# Side-chain changes in a nanobody against a Treponema acetyltransferase

The site on this Treponema acetyltransferase (GNAT) domain-containing protein posed a mixed chemical problem. Its isoleucines lay among lysines, asparagines and stretches of loop, so a nanobody (VHH) had to cover hydrophobic surface without leaving polar groups buried and unpaired. All structures and outcomes here were predicted rather than measured, and real binding may differ.

Target sequence: MNHLSVILKSKNLQLRPITESDTDMIVLWRNKEDVRKNFLYREVFTSKIHQTWLKEKVFTGKVVQFIIEIPSINGDFIPIGSVYLRDIDYDNSSAEFGIFIGDESAHSKGIGSESAKLILNYGHTQLGLHRIFLRLIADNVAAYKAYRKAGFITEGIFRDMKKIDGKFIDIMFMSSIVE

Starting nanobody: QVQLQESGGGLVQAGGSLRLSCAASGNIDDINVMGWYRQAPGKERELVASISNLGYIEYADSVKGRFTISRDNAKNTVYLQMNSLKPEDTAVYYCAALVLYTDSGLIIVISSTKYWGQGTQVTVSS

Structure prediction before any mutation:
């Protein structure tokens, strides 16, 4: 299946494949402080970094990435963030989930949970993935609740796993596993 | 089928405030976005503000900072708080609701439909 042409839809939002034309928007989103604070890596994000990611990971099928879009009352769709499965390992049927929501007005509105549900279902049923996991900063209660609502189950907390801005931070692992 | 009932219009002096309400009934579980349009005499109907089920909000540039849209999900009602009203805000205000139909929620959007209220007059005198 060519997942570069697949659009995933729910009642409240859609996930469309990322394209090169999204680059400026992604760079803007990734450099916002309210987005950066949730990433494990905080270097300045550039168009070159993103274009390399697209060419080497997304367009090769090692990453499946979507733009999160919500309906406008005019019937159009508004891009507000991105969700992805990275490091897809077909030999072990696993991948790592990631998400960021760049539009400030869209935070804390169930968009993260609903987007996660869509890509989890796609990853498990269409890509045949057995295990999809994520990492988050352990004290990010809002993200934890959204991921739990999406069906992720906590696996554990790794103490002082990362040093961010001079501070040692606990990292939580969560996963979705199909039987 | 969705029915929309506006209320709260009227006559107000410039600088004043009004609060419009729009209650939805019928197949309300199908509504994705609600909002307000307005139509002044001799002009096209224009978007004023909208709010999605997930809380994403849009405003027309001409009303930003003066108007606030909000939603009571329990009552399926959308509100438009209009402050610092100007004579150019004089119009018939229409509530609108967008419904998106999807098959099983995974791959296909089948259709969309926009429903309209009957409108409520807002008149701002100088």
């Amino acid at each position: 299946m060519n997942h570069l042409s697949v659009i995933l839809k729910s009642k409240n939002l859609q996930l469309r494949p990322i394209t090169e034309s999204d680059t400026d928007m992604i760079v803007l989103w990734r450099n916002k402080e309210d987005v950066r604070k949730n990433f494990l890596y905080r270097e300045v994000f550039t168009s070159k970094i993103h274009q390399t990611w697209l060419k080497e990971k997304v367009f090769t099928g090692k990453v499946v990435q979507f733009i999160i879009e919500i309906p406008s009352i005019n019937g159009d769709f508004i891009p507000i963030g991105s969700v992805y499965l990275r490091d897809i390992d077909y030999d072990n049927s696993s991948a790592e989930f990631g998400i960021f929501i760049g539009d400030e007005s869209a935070h804390s509105k169930g968009i993260g949970s609903e987007s996660a549900k869509l890509i989890l279902n796609y990853g498990h049923t269409q890509l045949g993935l057995h295990r999809i996991f994520l990492r988050l900063i352990a004290d990010n209660v809002a993200a934890y609740k959204a991921y739990r609502k999406a069906g992720f189950i906590t696996e554990g907390i790794f103490r002082d796993m990362k040093k961010i801005d001079g501070k040692f931070i606990d990292i939580m692992f969560m996963s979705s596993i199909v039987e | 089928q969705v029915q929309l009932q506006e209320s709260g219009g009227g006559l107000v002096q410039a600088g004043g405030s009004l609060r419009l309400s729009c209650a939805a009934s019928g197949n309300i579980d199908d509504i994705n976005v609600m909002g307000w349009y307005r139509q002044a005499p001799g002009k096209e109907r224009e978007l004023v503000a909208s709010i999605s089920n997930l809380g994403y909000i849009e405003y027309a540039d001409s009303v930003k900072g003066r108007f606030t849209i909000s939603r009571d999900n329990a009552k399926n009602t959308v509100y438009l708080q209009m402050n610092s009203l100007k004579p150019e805000d004089t119009a018939v205000y229409y509530c609108a609701a967008l419904v998106l139909y999807t098959d099983s929620g995974l791959i296909i959007v089948i259709s969309s439909t926009k429903y309209w209220g009957q409108g409520t007059q807002v008149t701002v005198s100088s």

Numbering runs sequentially along each chain, without an antibody scheme, and residues are the binder's unless attributed to the target. Each trial was built on and compared with the reference, the best design at that point.

## A96→K

In CDR3, A96 only grazed target I73. With lysine there, computed binding went up, and the change was kept. K96 packed against target I73 and hydrogen-bonded to its backbone and to target N74. Lysine probably suited this loop because it carries a polar tip on a long aliphatic stem.

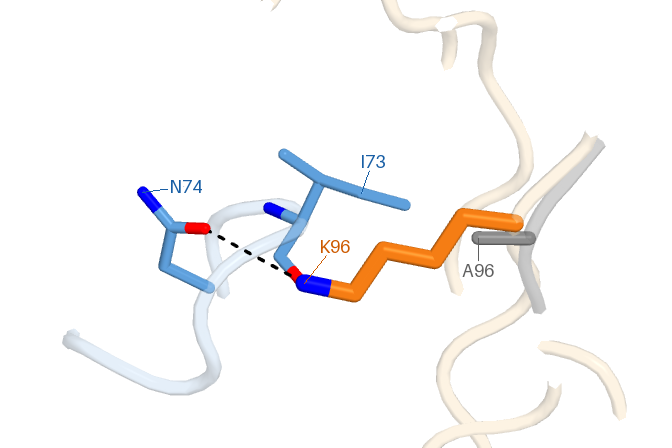
A96→K beside target I73 and N74, with the old side chain gray, the new one orange and target residues blue. The close-ups each come from a single predicted structure, whose polar contacts are dashed; only those that persist from model to model count as bonds in the text.

## V33→I and I108→Y

V33 in CDR1 rested against target P71, S72 and I73, while I108 in CDR3 brushed target K9. The modelled interaction became far weaker, and both changes were dropped. No reliable pose emerged. Crowding at the closely packed position 33 was plausible, but the trial did not separate the changes.

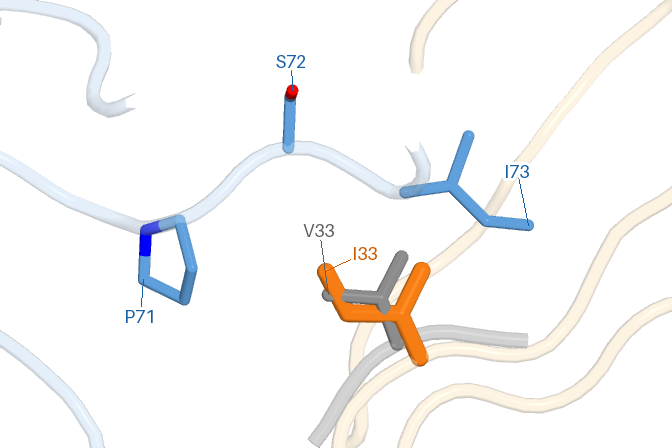
V33→I with target P71, S72 and I73.

## I108→W

Tryptophan replaced I108, which lay at the edge of target K9. Computed binding held level, and the reference stood. W108 hydrogen-bonded to target K9 through its own backbone, so the large ring apparently added little.

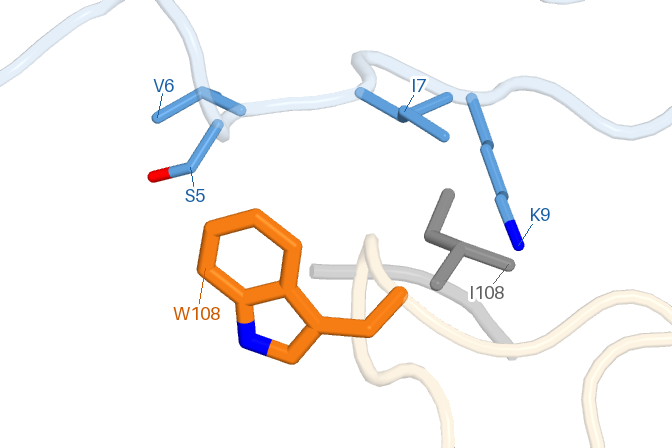
I108→W near target S5, V6, I7 and K9, with the old binder overlaid on the new pose.

## L106→P and I107→Q

In CDR3, L106 leaned on target Q126 and I107 skimmed target I7. The modelled interaction grew stronger, and both changes entered the reference. Neither new residue held a consistent target contact, leaving the gain unexplained by contacts. Proline may have restrained the loop, or glutamine may have suited an exposed position.

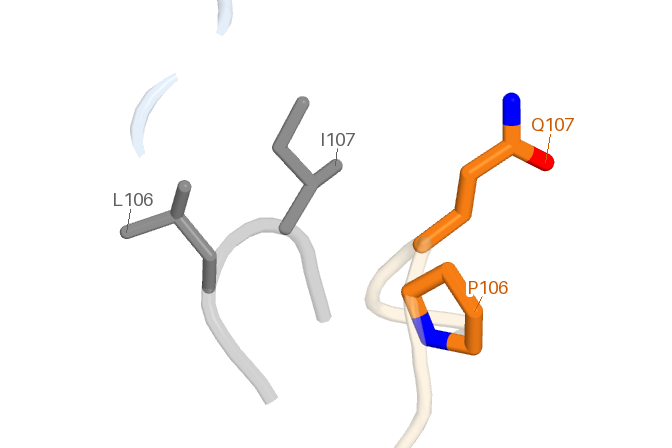
L106→P and I107→Q, with the old binder overlaid on the new pose and no target residue near enough to draw.

## V109→P

V109 in CDR3 had no lasting contact with the target. Proline raised computed binding and was retained. P109 packed against target I7 and Y56 gained a hydrogen bond to target D103, although Y37 and K96 lost theirs to target N74. The ring likely offered hydrophobic contact while stiffening the loop.

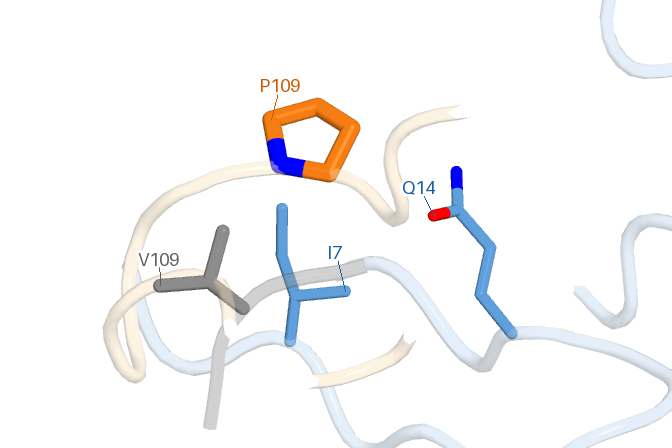
V109→P near target I7 and Q14, with the old binder overlaid on the new pose.

## L54→F and I108→Y

L54 in CDR2 lay against target N12 and I111, and the backbone of I108 now bonded to target K9. Together the changes strengthened the modelled interaction, and both were carried forward. F54 kept leucine's contacts and also reached target I70 and K109, while Y108 preserved the backbone bond. Broader aromatic packing was a plausible cause, though F54 was not tested alone.

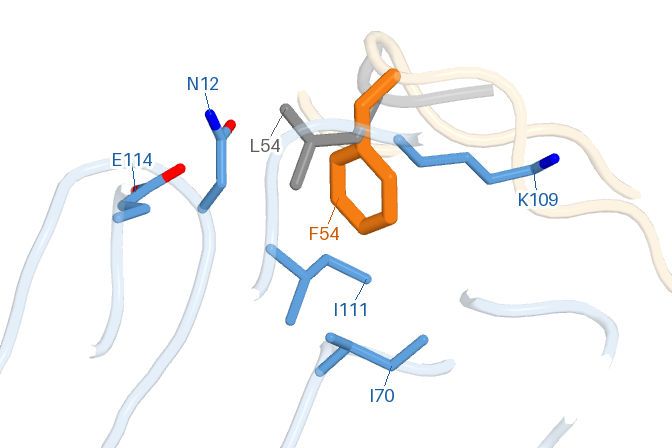
L54→F among target N12, I70, K109, I111 and E114.

## Y108→V

Valine replaced Y108, whose link to target K9 ran through its backbone. Computed binding was essentially unchanged, so tyrosine stayed. V108 made the same bond, suggesting that the ring was dispensable and that the preceding gain owed more to F54.

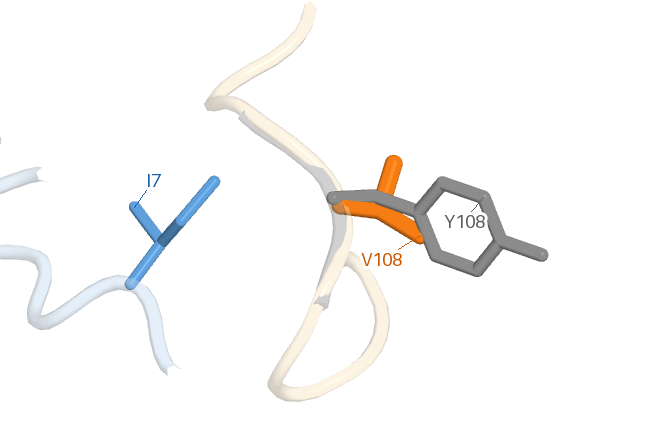
Y108→V beside target I7.

## K96→M

K96 packed against target I73 and hydrogen-bonded to its backbone. Methionine sent computed binding sharply down and was discarded. M96 kept the packing but lost the bond. Since alanine had also fared worse than lysine, the amino group appeared to matter more than hydrophobic bulk.

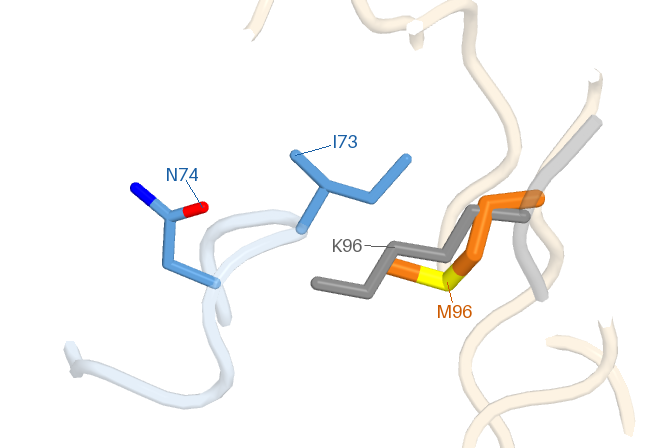
K96→M beside target I73 and N74.

## P106→L

In the current reference, P106 touched target M1 and shared a backbone-to-backbone hydrogen bond with target I7. Restoring leucine made the modelled interaction much weaker, and proline was kept. L106 formed no stable target contact, and T102 lost its packing against target K9. Proline probably held CDR3 in a shape that could pair with the target's N-terminal segment.

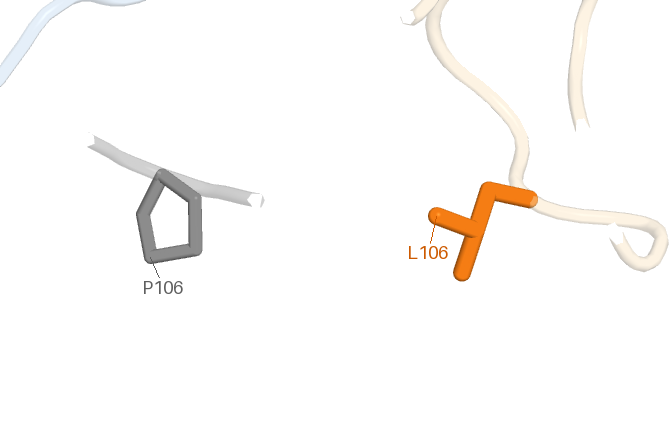
P106→L, with the old binder overlaid on the new pose and no target residue within drawing range.

## S50→R

S50 in CDR2 sat against target I73. With arginine, computed binding fell steeply, and the change was rejected. The complex could not be modelled with confidence. A long, charged side chain probably could not fit where serine met the isoleucine.

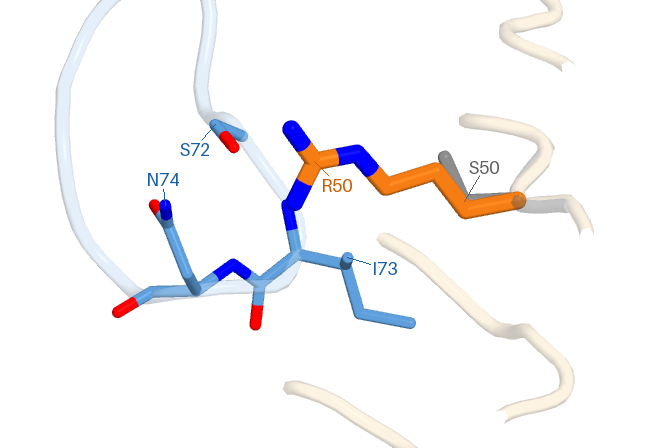
S50→R near target S72, I73 and N74, with the variant overlaid on the earlier pose.

## Y108→D

Y108, with its backbone bond to target K9, was changed to aspartate. The modelled interaction stayed about as strong, and the reference was unaltered. D108 kept that bond and formed no salt bridge with the lysine. Aromatic, aliphatic and acidic residues all served, consistent with a main-chain role.

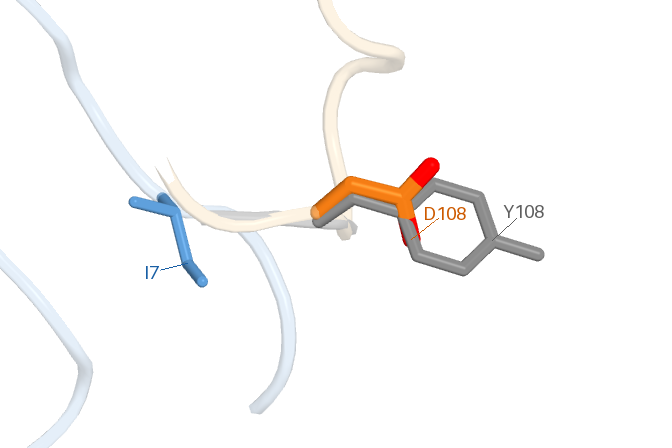
Y108→D beside target I7.

## E58→G and P106→Y

E58 in CDR2 lightly touched target S72 and I78, while P106 engaged target M1 and I7. Computed binding dropped a long way, and neither change was adopted. G58 and Y106 lacked persistent target contacts, and the backbone of G105 lost its bond to target K9. Losing proline could have sufficed, given the leucine result, but a cost from G58 could not be excluded.

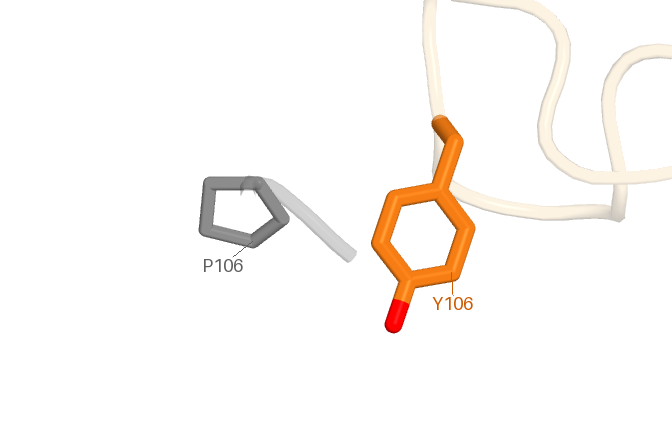
P106→Y, with the old binder overlaid on the new pose and no target residue close enough to show.

## Y56→R and I110→S

Y56 in CDR2 covered target I70, D103, S105 and A106 and hydrogen-bonded to target D103. I110 in CDR3 packed against target K9, Q14 and F77, and its backbone bonded to target Q14. The modelled interaction weakened, and the pair was set aside. R56 formed a salt bridge with target D103 and reached target I78 but left target A106, while S110 retained only target F77. The new charge pair apparently did not repay the lost contacts, though either change could have been responsible.

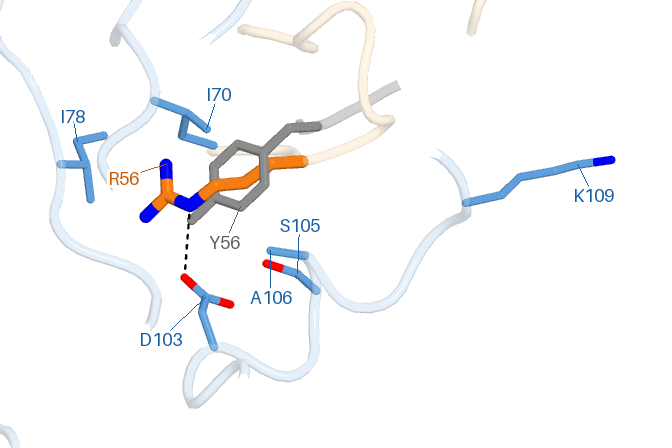
Y56→R among target I70, I78, D103, S105, A106 and K109.

## D30→S

D30 in CDR1 formed a salt bridge with target K11. Serine left computed binding about where it was, and aspartate remained. S30 had no regular target contact, so the bridge seemed to contribute little, as is common for charge pairs exposed to water.

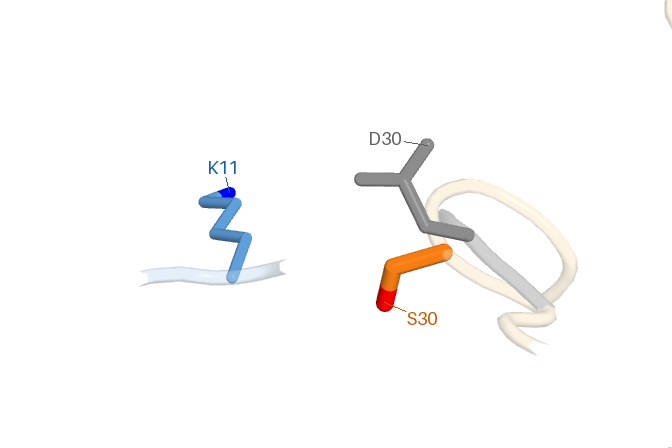
D30→S beside target K11.

## L98→F

L98 in CDR3 made only glancing contact with target P71, S72, I73 and G75. The modelled interaction was far weaker with phenylalanine, which was not kept. F98 packed against target P71, I73 and G75, but the pose shifted: F54 left target K109, and Y56 lost its hydrogen bond to target D103. The ring probably made room for itself at the expense of CDR2's fit.

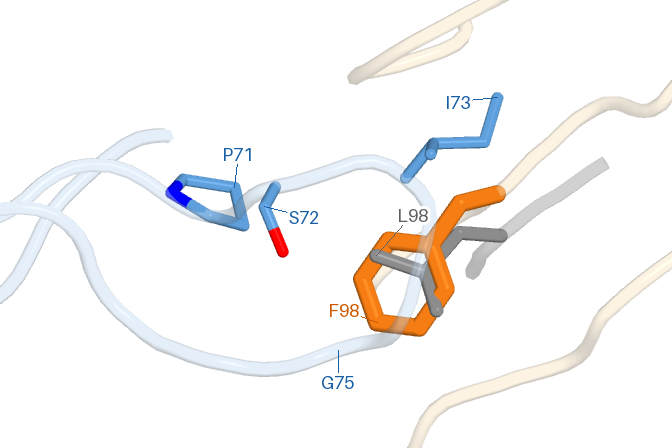
L98→F with target P71, S72, I73 and G75.

## G55→Q

G55 in CDR2 just reached target K109. Computed binding showed no clear change with glutamine, and glycine stayed. Q55 made similarly marginal contact, suggesting that the position had spare room but little to grip.

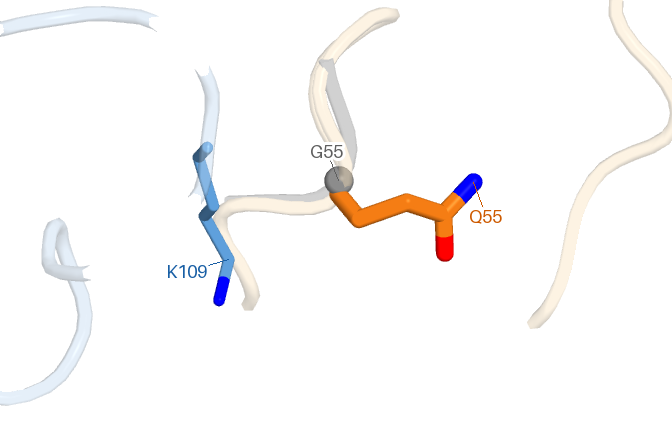
G55→Q beside target K109.

## The best design and what the predictions favored

The best design carried L54→F, A96→K, L106→P, I107→Q, I108→Y and V109→P. Its computed binding was far above that of the starting nanobody, and its interface was predicted with confidence.

Final nanobody: QVQLQESGGGLVQAGGSLRLSCAASGNIDDINVMGWYRQAPGKERELVASISNFGYIEYADSVKGRFTISRDNAKNTVYLQMNSLKPEDTAVYYCKALVLYTDSGPQYPISSTKYWGQGTQVTVSS

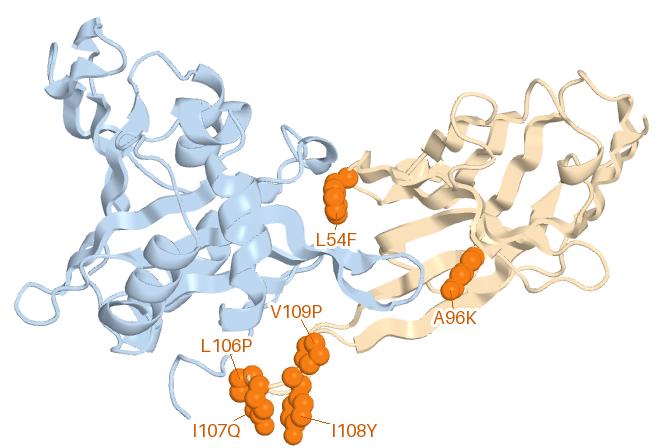
The whole final complex, with the target pale blue, the binder pale orange and side chains that differ from the start as orange spheres.

Around target I73, the predictions favored a snug enclosure by V33, Y37 and S50, with K96 supplying both packing and a hydrogen bond to the target backbone. On the patch around target I70, they favored the aromatic F54 and Y56, the latter also bonding to target D103, although neither was varied alone. Along target I7 and K9, they favored prolines at binder positions 106 and 109, probably to shape CDR3 for backbone hydrogen bonds, with the hydrophobic I110 resting on target Q14 and F77.

Binder positions 30, 55 and 108 tolerated the replacements tried. The changes to avoid, by these predictions, were removing the amino group at 96, replacing the proline at 106, and adding bulk near target I73, as at 50, 98 and possibly 33.